The target was the molybdopterin synthase sulfur carrier subunit from a Euryarchaeota archaeon.

Target sequence: MAEQNARVSVSVVAFGPLKDEIAQNQIVILDNNSTIEHLIRILKIEKWLDQGLTVALNGNRCELSSMLEDGDEVALLPPVSGG

Starting antibody Fv, with each chain numbered sequentially: VH: EVQLQESGPSLVKPSQTLSLTCSVTGDSVSRHMRSWIRKFPGNKLEYMGYIQLIGLTYYHPSLKSRISITRDTSKNQYYLQLNSVTTEDTATYYCARFPHDYWGQGTSVTVSS VL: DIVLTQSPATLSVTPGDSVSLSCRASQSVDYNLHWYQQKSHESPRLLIKYADERVSGIPSRFSGSGSGTDFTLSINSVETEDFGMYFCQQFYQIPWTFGGGTKLEIK

This is the structural model for those sequences.
């Protein structure tokens, strides 16, 4: 991170049992060209992917490869049962 | 050409409710987290709260019992309601979007008998 | 609440001078700090985000540095259009807070 690259700020909202592991609301700063997968690794919640975590980017269900832009909002919705 | 514009009364009596509107053009009100910030006499800024894209709100703890932030996506507007105002609520009120790259012009509100 | 203390409160300079404005946080805010300029009767203008990243369109004479608790906004060769208020703001922990401001004025 020595170069002058644009950073992006992403608003993260955690629901359900995720709130026991990460802050319910937080701003995460990421490098340009970061994806949802990068965000999940930074938050250290990869295990929830195997348990059926749903990720919404700006209100829409998204893929792990989806790119993040400055001002994006990511909602992290774990499954309500069996999760 | 994103623009935000505050509108509402410039004078409100103590104990009344202050209601302000932020009108958004060039952008969708539901694409960014939307906030209200105020500047008191003496240049003190306070981040009052915000509404997230999913509709959840955050409010400054000192305001939590009196404040409401809502939006209307069909009008591309969002709103501040501050109940039971006192003279200490006299300030310039700004609407802004996350990540604070666009602000409204600000609207001056005086709370006085 | 995280308190941001800006110093000096007022800085009187002649155009062409180089200046540094200080913002000190009561606890670490990492890189979650923005700098704003506000001229009379205008809304705040974002200058520097994430402590050191100049916003597109902001003149190169503005730069930011620091992390954690100690932050500096530098203006190399002040121009007449630069006079006004400067605020820092943290967004590390809610409630998000602003510094008390530094007034940059003509000597």
């Amino acid at each position: 991170m020595a170069e002058q690259n644009a950073r992006v700020s992403v608003s993260v909202v955690a629901f359900g049992p995720l709130k026991d592991e990460i802050a319910q609301n937080q701003i995460v700063i990421l490098d340009n060209n970061s994806t949802i997968e990068h965000l999940i690794r930074i938050l250290k919640i990869e295990k929830w992917l195997d348990q059926g975590l749903t990720v919404a980017l700006n209100g829409n269900r998204c893929e792990l490869s989806s790119m993040l832009e400055d001002g994006d909002e990511v909602a992290l919705l774990p499954p309500v049962s069996g999760g | 050409e994103v623009q935000l514009q505050e509108s509402g009364p410039s004078l409100v009596k103590p104990s009344q409710t202050l209601s302000l509107t932020c009108s958004v053009t060039g952008d969708s009100v539901s694409r960014h987290m939307r906030s209200w910030i105020r500047k008191f006499p003496g240049n003190k800024l306070e981040y009052m709260g915000y509404i997230q894209l999913i509709g959840l709100t955050y409010y400054h703890p000192s305001l939590k019992s009196r404040i409401s932030i809502t939006r209307d996506t069909s009008k591309n507007q969002y709103y501040l309601q501050l109940n039971s105002v006192t003279t200490e609520d006299t300030a310039t009120y700004y609407c802004a979007r996350f990540p604070h790259d666009y602000w409204g012009q600000g609207t001056s509100v005086t709370v006085s008998s | 609440d995280i308190v941001l203390t800006q110093s000096p409160a007022t800085l009187s300079v002649t155009p062409g001078d180089s200046v540094s404005l200080s913002c000190r946080a009561s606890q670490s805010v990492d890189y979650n700090l923005h700098w704003y300029q506000q001229k009379s009767h205008e809304s705040p203008r974002l200058l520097i985000k994430y402590a050191d990243e100049r916003v597109s369109g902001i003149p190169s004479r503005f730069s930011g540095s620091g992390s954690g608790t100690d932050f500096t906004l530098s203006i190399n060769s002040v121009e007449t259009e630069d006079f006004g208020m400067y605020f820092c703001q943290q967004f590390y922990q809610i409630p998000w807070t602003f510094g008390g401001g530094t007034k940059l004025e003509i000597k």

All structures and effects were computed, not measured, with each outcome drawn from a comparison of predicted interfaces.

The first step, heavy-chain Q52L in CDR-H2, gave stronger predicted binding than the starting design. The glutamine had hydrogen-bonded to target N25 and rested against E73. Leucine kept the E73 contact and reached target V13, while heavy-chain Y50 took over bonding to N25. The swap probably helped by adding hydrophobic contact without leaving N25 unpaired. This variant became the parent sequence, the running best on which further swaps were made.

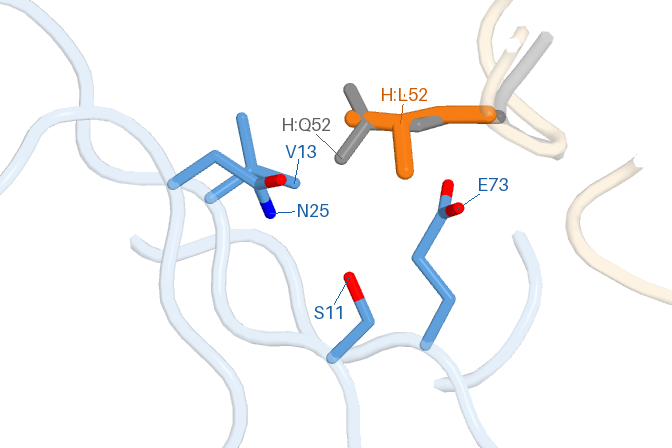
Heavy-chain Q52L with target S11, V13, N25 and E73, showing the old side chain in gray, the new one in orange and target residues in blue. Here and below, any dashes link polar atoms that lie close in one sampled model; the discussion ignores those that don't recur across predictions.

The light-chain Y50V variant's modelled grip on the target was tighter than before. This CDR-L2 tyrosine had lain against target R7, S9 and I29 and hydrogen-bonded to S9 and D70. Valine touched R7 and I29, with a backbone hydrogen bond to R7, but gave up S9 and D70. The contacts alone did not explain the gain, though a compact side chain may have sat more easily here. The swap was kept.

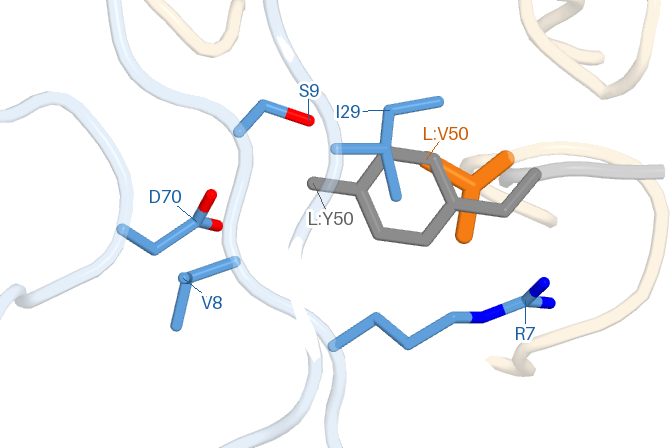
Light-chain Y50V beside target R7, S9, I29 and D70.

When heavy-chain I54V was introduced, binding was predicted to improve. Both residues, in CDR-H2, met target V13 and F15 and made a backbone hydrogen bond to E73. With the partners unchanged, the cause was unclear; perhaps the shorter side chain fitted this hydrophobic patch more comfortably. V54 joined the parent sequence.

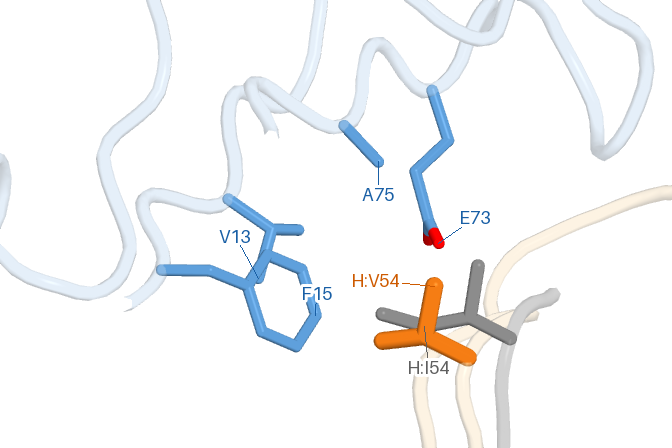
Heavy-chain I54V near target V13, F15, E73 and A75.

Against the parent sequence, heavy-chain L52F came out weaker in the prediction. Phenylalanine touched target V13, N25 and E73, just as leucine did by then, but heavy-chain V54 lost its contact with V13. The rigid ring may have crowded its neighbour off the patch they shared. L52 stayed.

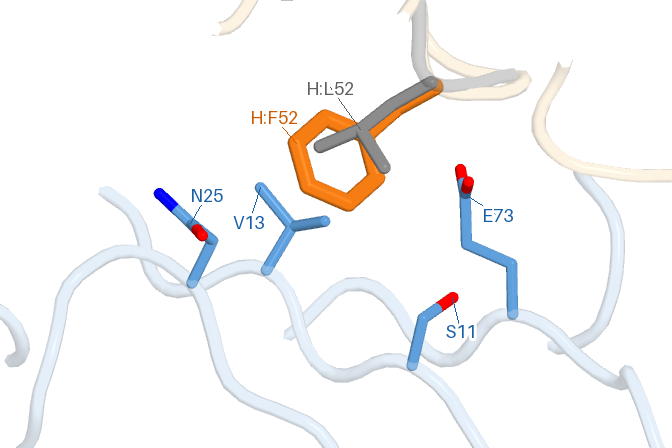
Heavy-chain L52F among target S11, V13, N25 and E73.

With heavy-chain V54L, the computed grip loosened. Leucine held on to target F15 and the backbone bond to E73 but lost V13. Heavy-chain L52 also left target N25, and heavy-chain P99 left D70 and G71. New contacts, from heavy-chain L56 to target F15 and from light-chain N32 to the target I27 backbone, apparently did not compensate. The longer side chain seemed to shift how the Fv sat, and valine was retained.

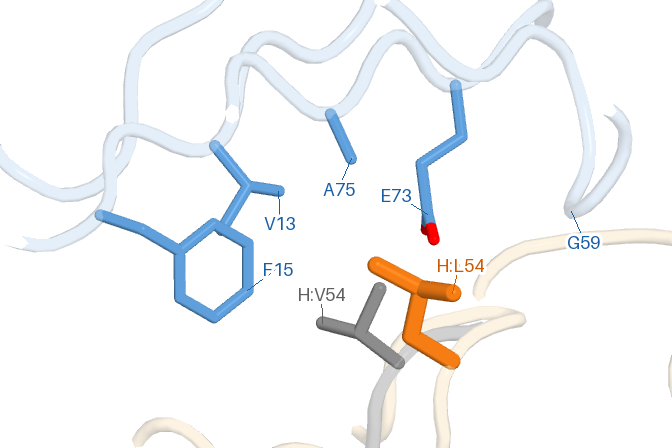
Heavy-chain V54L with target V13, F15, E73 and A75.

Introducing heavy-chain H32Y improved predicted binding. The CDR-H1 histidine had only grazed target G71, whereas tyrosine settled against it. Glycine has no side chain, so its exposed backbone plausibly offered a good seat for the larger ring. The swap was carried forward.

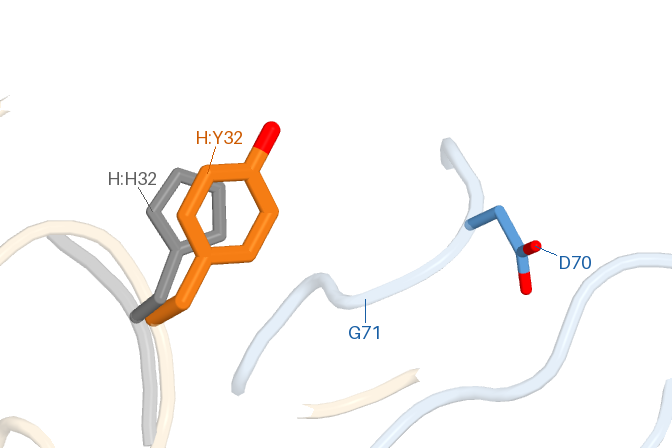
Heavy-chain H32Y next to target D70 and G71.

Light-chain N32K and the parent sequence were about equivalent in modelled binding. In CDR-L1, lysine preserved asparagine's contact with target I29 and added a hydrogen bond to the backbone of I27, while heavy-chain R31 lost touch with target N58. The changes may have cancelled, or an exposed hydrogen bond may have been worth little in competition with water. The swap was not adopted.

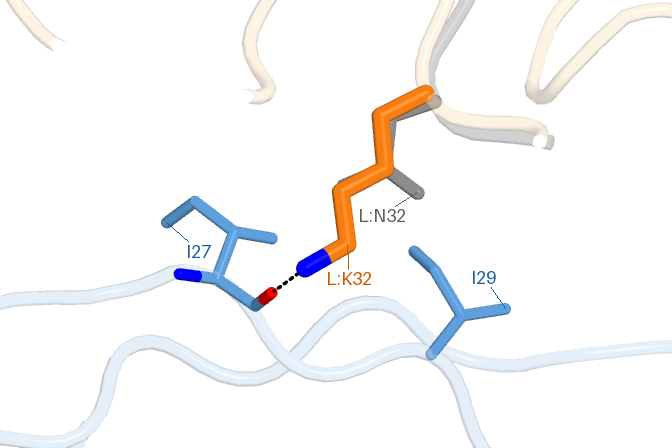
Light-chain N32K alongside target I27 and I29.

The heavy-chain R31H variant had a looser predicted hold on the target. The CDR-H1 arginine had leaned on target N58 and formed a salt bridge with D72, and histidine kept only the N58 contact. Shorter and mostly uncharged at neutral pH, it was probably a poor partner for this acidic loop. R31 remained.

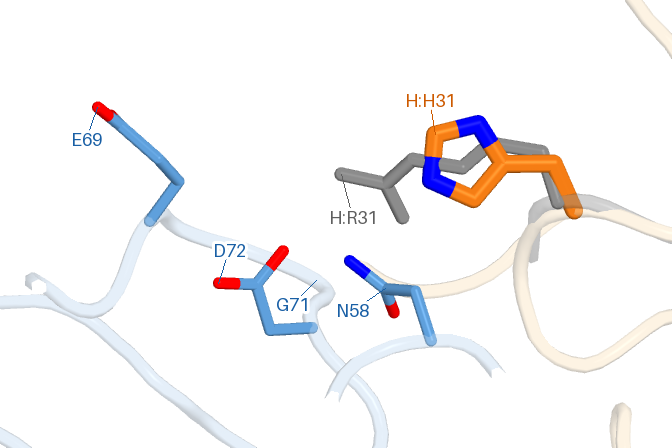
Heavy-chain R31H with target N58, E69, G71 and D72.

When heavy-chain Y32F was introduced, binding was expected to stay about the same. Phenylalanine covered target G71 as tyrosine had, suggesting that the six-membered ring mattered and the hydroxyl added little. The parent sequence kept its tyrosine.

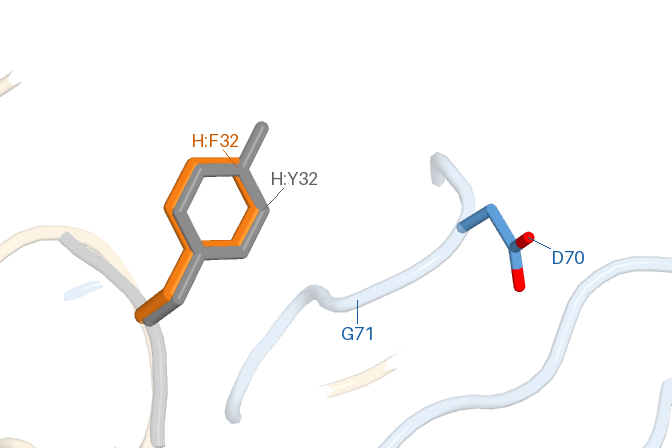
Heavy-chain Y32F beside target D70 and G71.

Compared with the parent sequence, light-chain K49N was computed to bind more weakly. This framework lysine had made a salt bridge with target D70 and a hydrogen bond to N5, and asparagine scarcely reached either. Elsewhere, heavy-chain V54 lost target F15 and heavy-chain F98 lost G71, although heavy-chain R31 gained a bond to the G71 backbone and light-chain E53 met target R7. Losing lysine's charge and reach was the likeliest cause, and the swap was dropped.

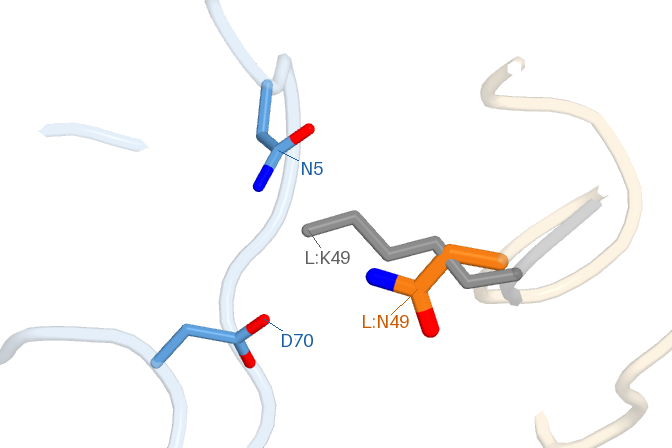
Light-chain K49N near target N5 and D70.

The light-chain F91Y variant's modelled grip was neither tighter nor looser than before. In CDR-L3, phenylalanine had rested on target I27 and I29. Tyrosine stayed on I27 and hydrogen-bonded to S9 but lost I29, in what looked like an even trade of hydrophobic contact for a polar one. F91 was left in place.

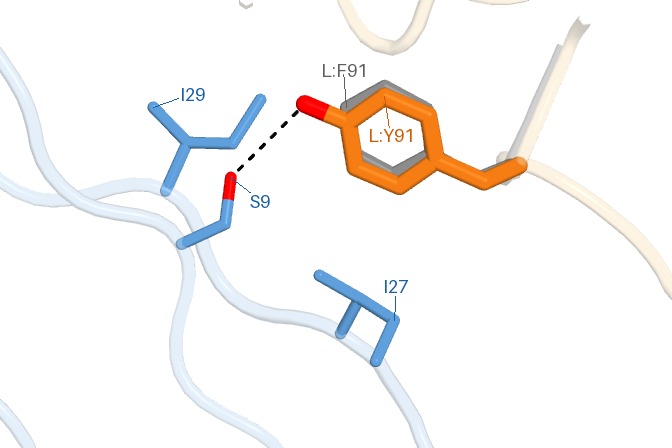
Light-chain F91Y with target S9, I27 and I29.

Introducing light-chain N32Q left predicted binding about where it was. Glutamine touched target I29 just as asparagine had. Taken with the lysine result, this suggested that the position tolerated polar side chains of different lengths. The parent sequence was unchanged.

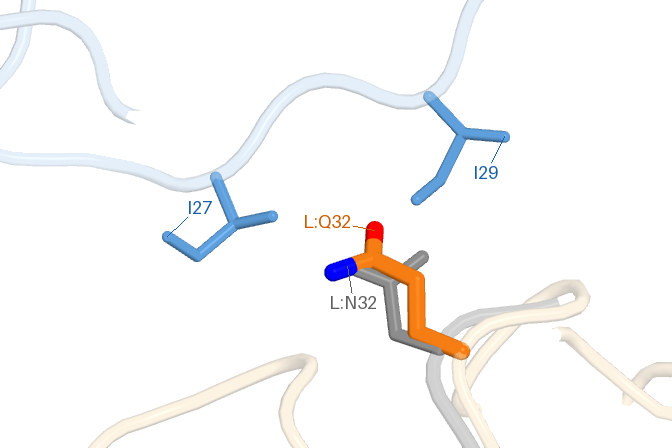
Light-chain N32Q next to target I27 and I29.

Light-chain Y31D was weaker than the parent sequence in the prediction. The CDR-L1 tyrosine had only brushed target R7 and I29, while aspartate formed a salt bridge with R7. The contacts did not account for the loss. One possibility was that R7, already paired with light-chain D52, could not repay the cost of stripping water from another carboxylate. Y31 was kept.

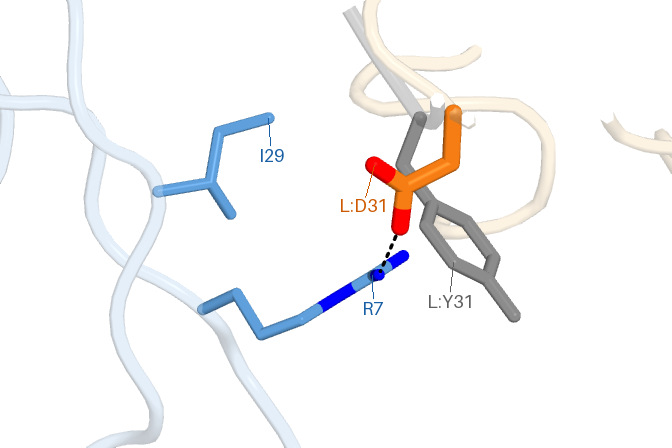
Light-chain Y31D beside target R7 and I29.

With heavy-chain L56I, the computed hold on the target was much as before. The CDR-H2 leucine had skimmed target V13, F15 and Q24, and isoleucine made firmer contact with F15 alone. The position probably lay too near the rim of the patch for this change in branching to matter. L56 stayed.

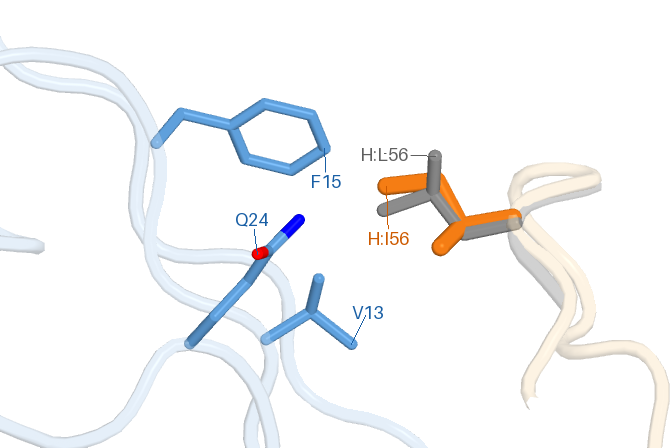
Heavy-chain L56I near target V13, F15 and Q24.

When heavy-chain V54W was introduced, binding was predicted to weaken sharply. Tryptophan retained target F15 and the backbone bond to E73 and reached A75 and L77, while heavy-chain L56 picked up target Q24. Like leucine at this position, however, it lost V13. The bulky ring probably could not sit where valine did, and its wider reach was no substitute for fit. The swap was discarded.

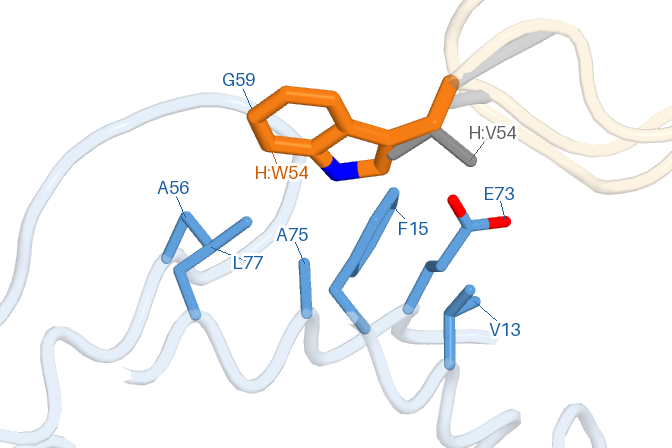
Heavy-chain V54W among target V13, F15, E73, A75 and L77.

Light-chain W96F was roughly equivalent to the parent sequence in predicted binding. The CDR-L3 tryptophan had pressed against target I27, which the smaller ring only grazed, and light-chain E53 gained contact with target R7. Either that gain offset the loss or the tryptophan contact had contributed little. W96 was retained.

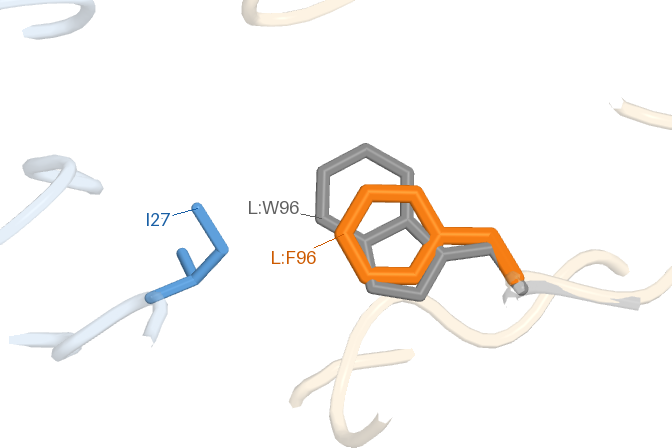
Light-chain W96F with target I27.

The best design overall combined heavy-chain H32Y/Q52L/I54V with light-chain Y50V. It was predicted to bind far better than the starting design, with a confidently modelled interface.

Final sequence: VH: EVQLQESGPSLVKPSQTLSLTCSVTGDSVSRYMRSWIRKFPGNKLEYMGYILLVGLTYYHPSLKSRISITRDTSKNQYYLQLNSVTTEDTATYYCARFPHDYWGQGTSVTVSS VL: DIVLTQSPATLSVTPGDSVSLSCRASQSVDYNLHWYQQKSHESPRLLIKVADERVSGIPSRFSGSGSGTDFTLSINSVETEDFGMYFCQQFYQIPWTFGGGTKLEIK

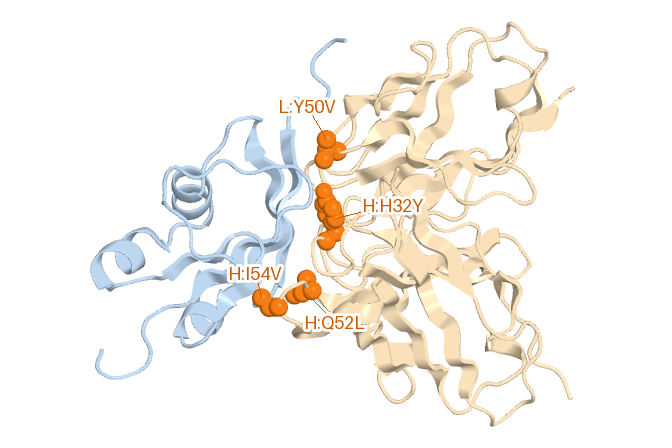
The final complex, with the target in pale blue, the binder in pale orange and side chains that differ from the start as orange spheres.

The predictions favored closely fitting aliphatic side chains on the target's strands. Around target V13 and F15, that meant leucine at heavy-chain 52 and valine at heavy-chain 54, with heavy-chain Y50 bonding to target N25 and the backbones of heavy-chain L53 and V54 bonding to E73. Near target R7 and I29, valine was preferred to tyrosine at light-chain 50. Aromatic rings at heavy-chain 98 and light-chain 91 and 96 covered target I27, and both light-chain positions tolerated a different ring.

At the target's acidic loop, the predictions favored long, positively charged side chains: heavy-chain R31 for target D72 and light-chain K49 for D70. Between those acids, target G71 was well served by tyrosine or phenylalanine at heavy-chain 32.

The changes to avoid, by the same predictions, were shorter, neutral replacements for those basic residues, phenylalanine at heavy-chain 52, aspartate at light-chain 31, and side chains larger than valine at heavy-chain 54, especially tryptophan. A new hydrogen bond or salt bridge was not in itself enough to improve predicted binding.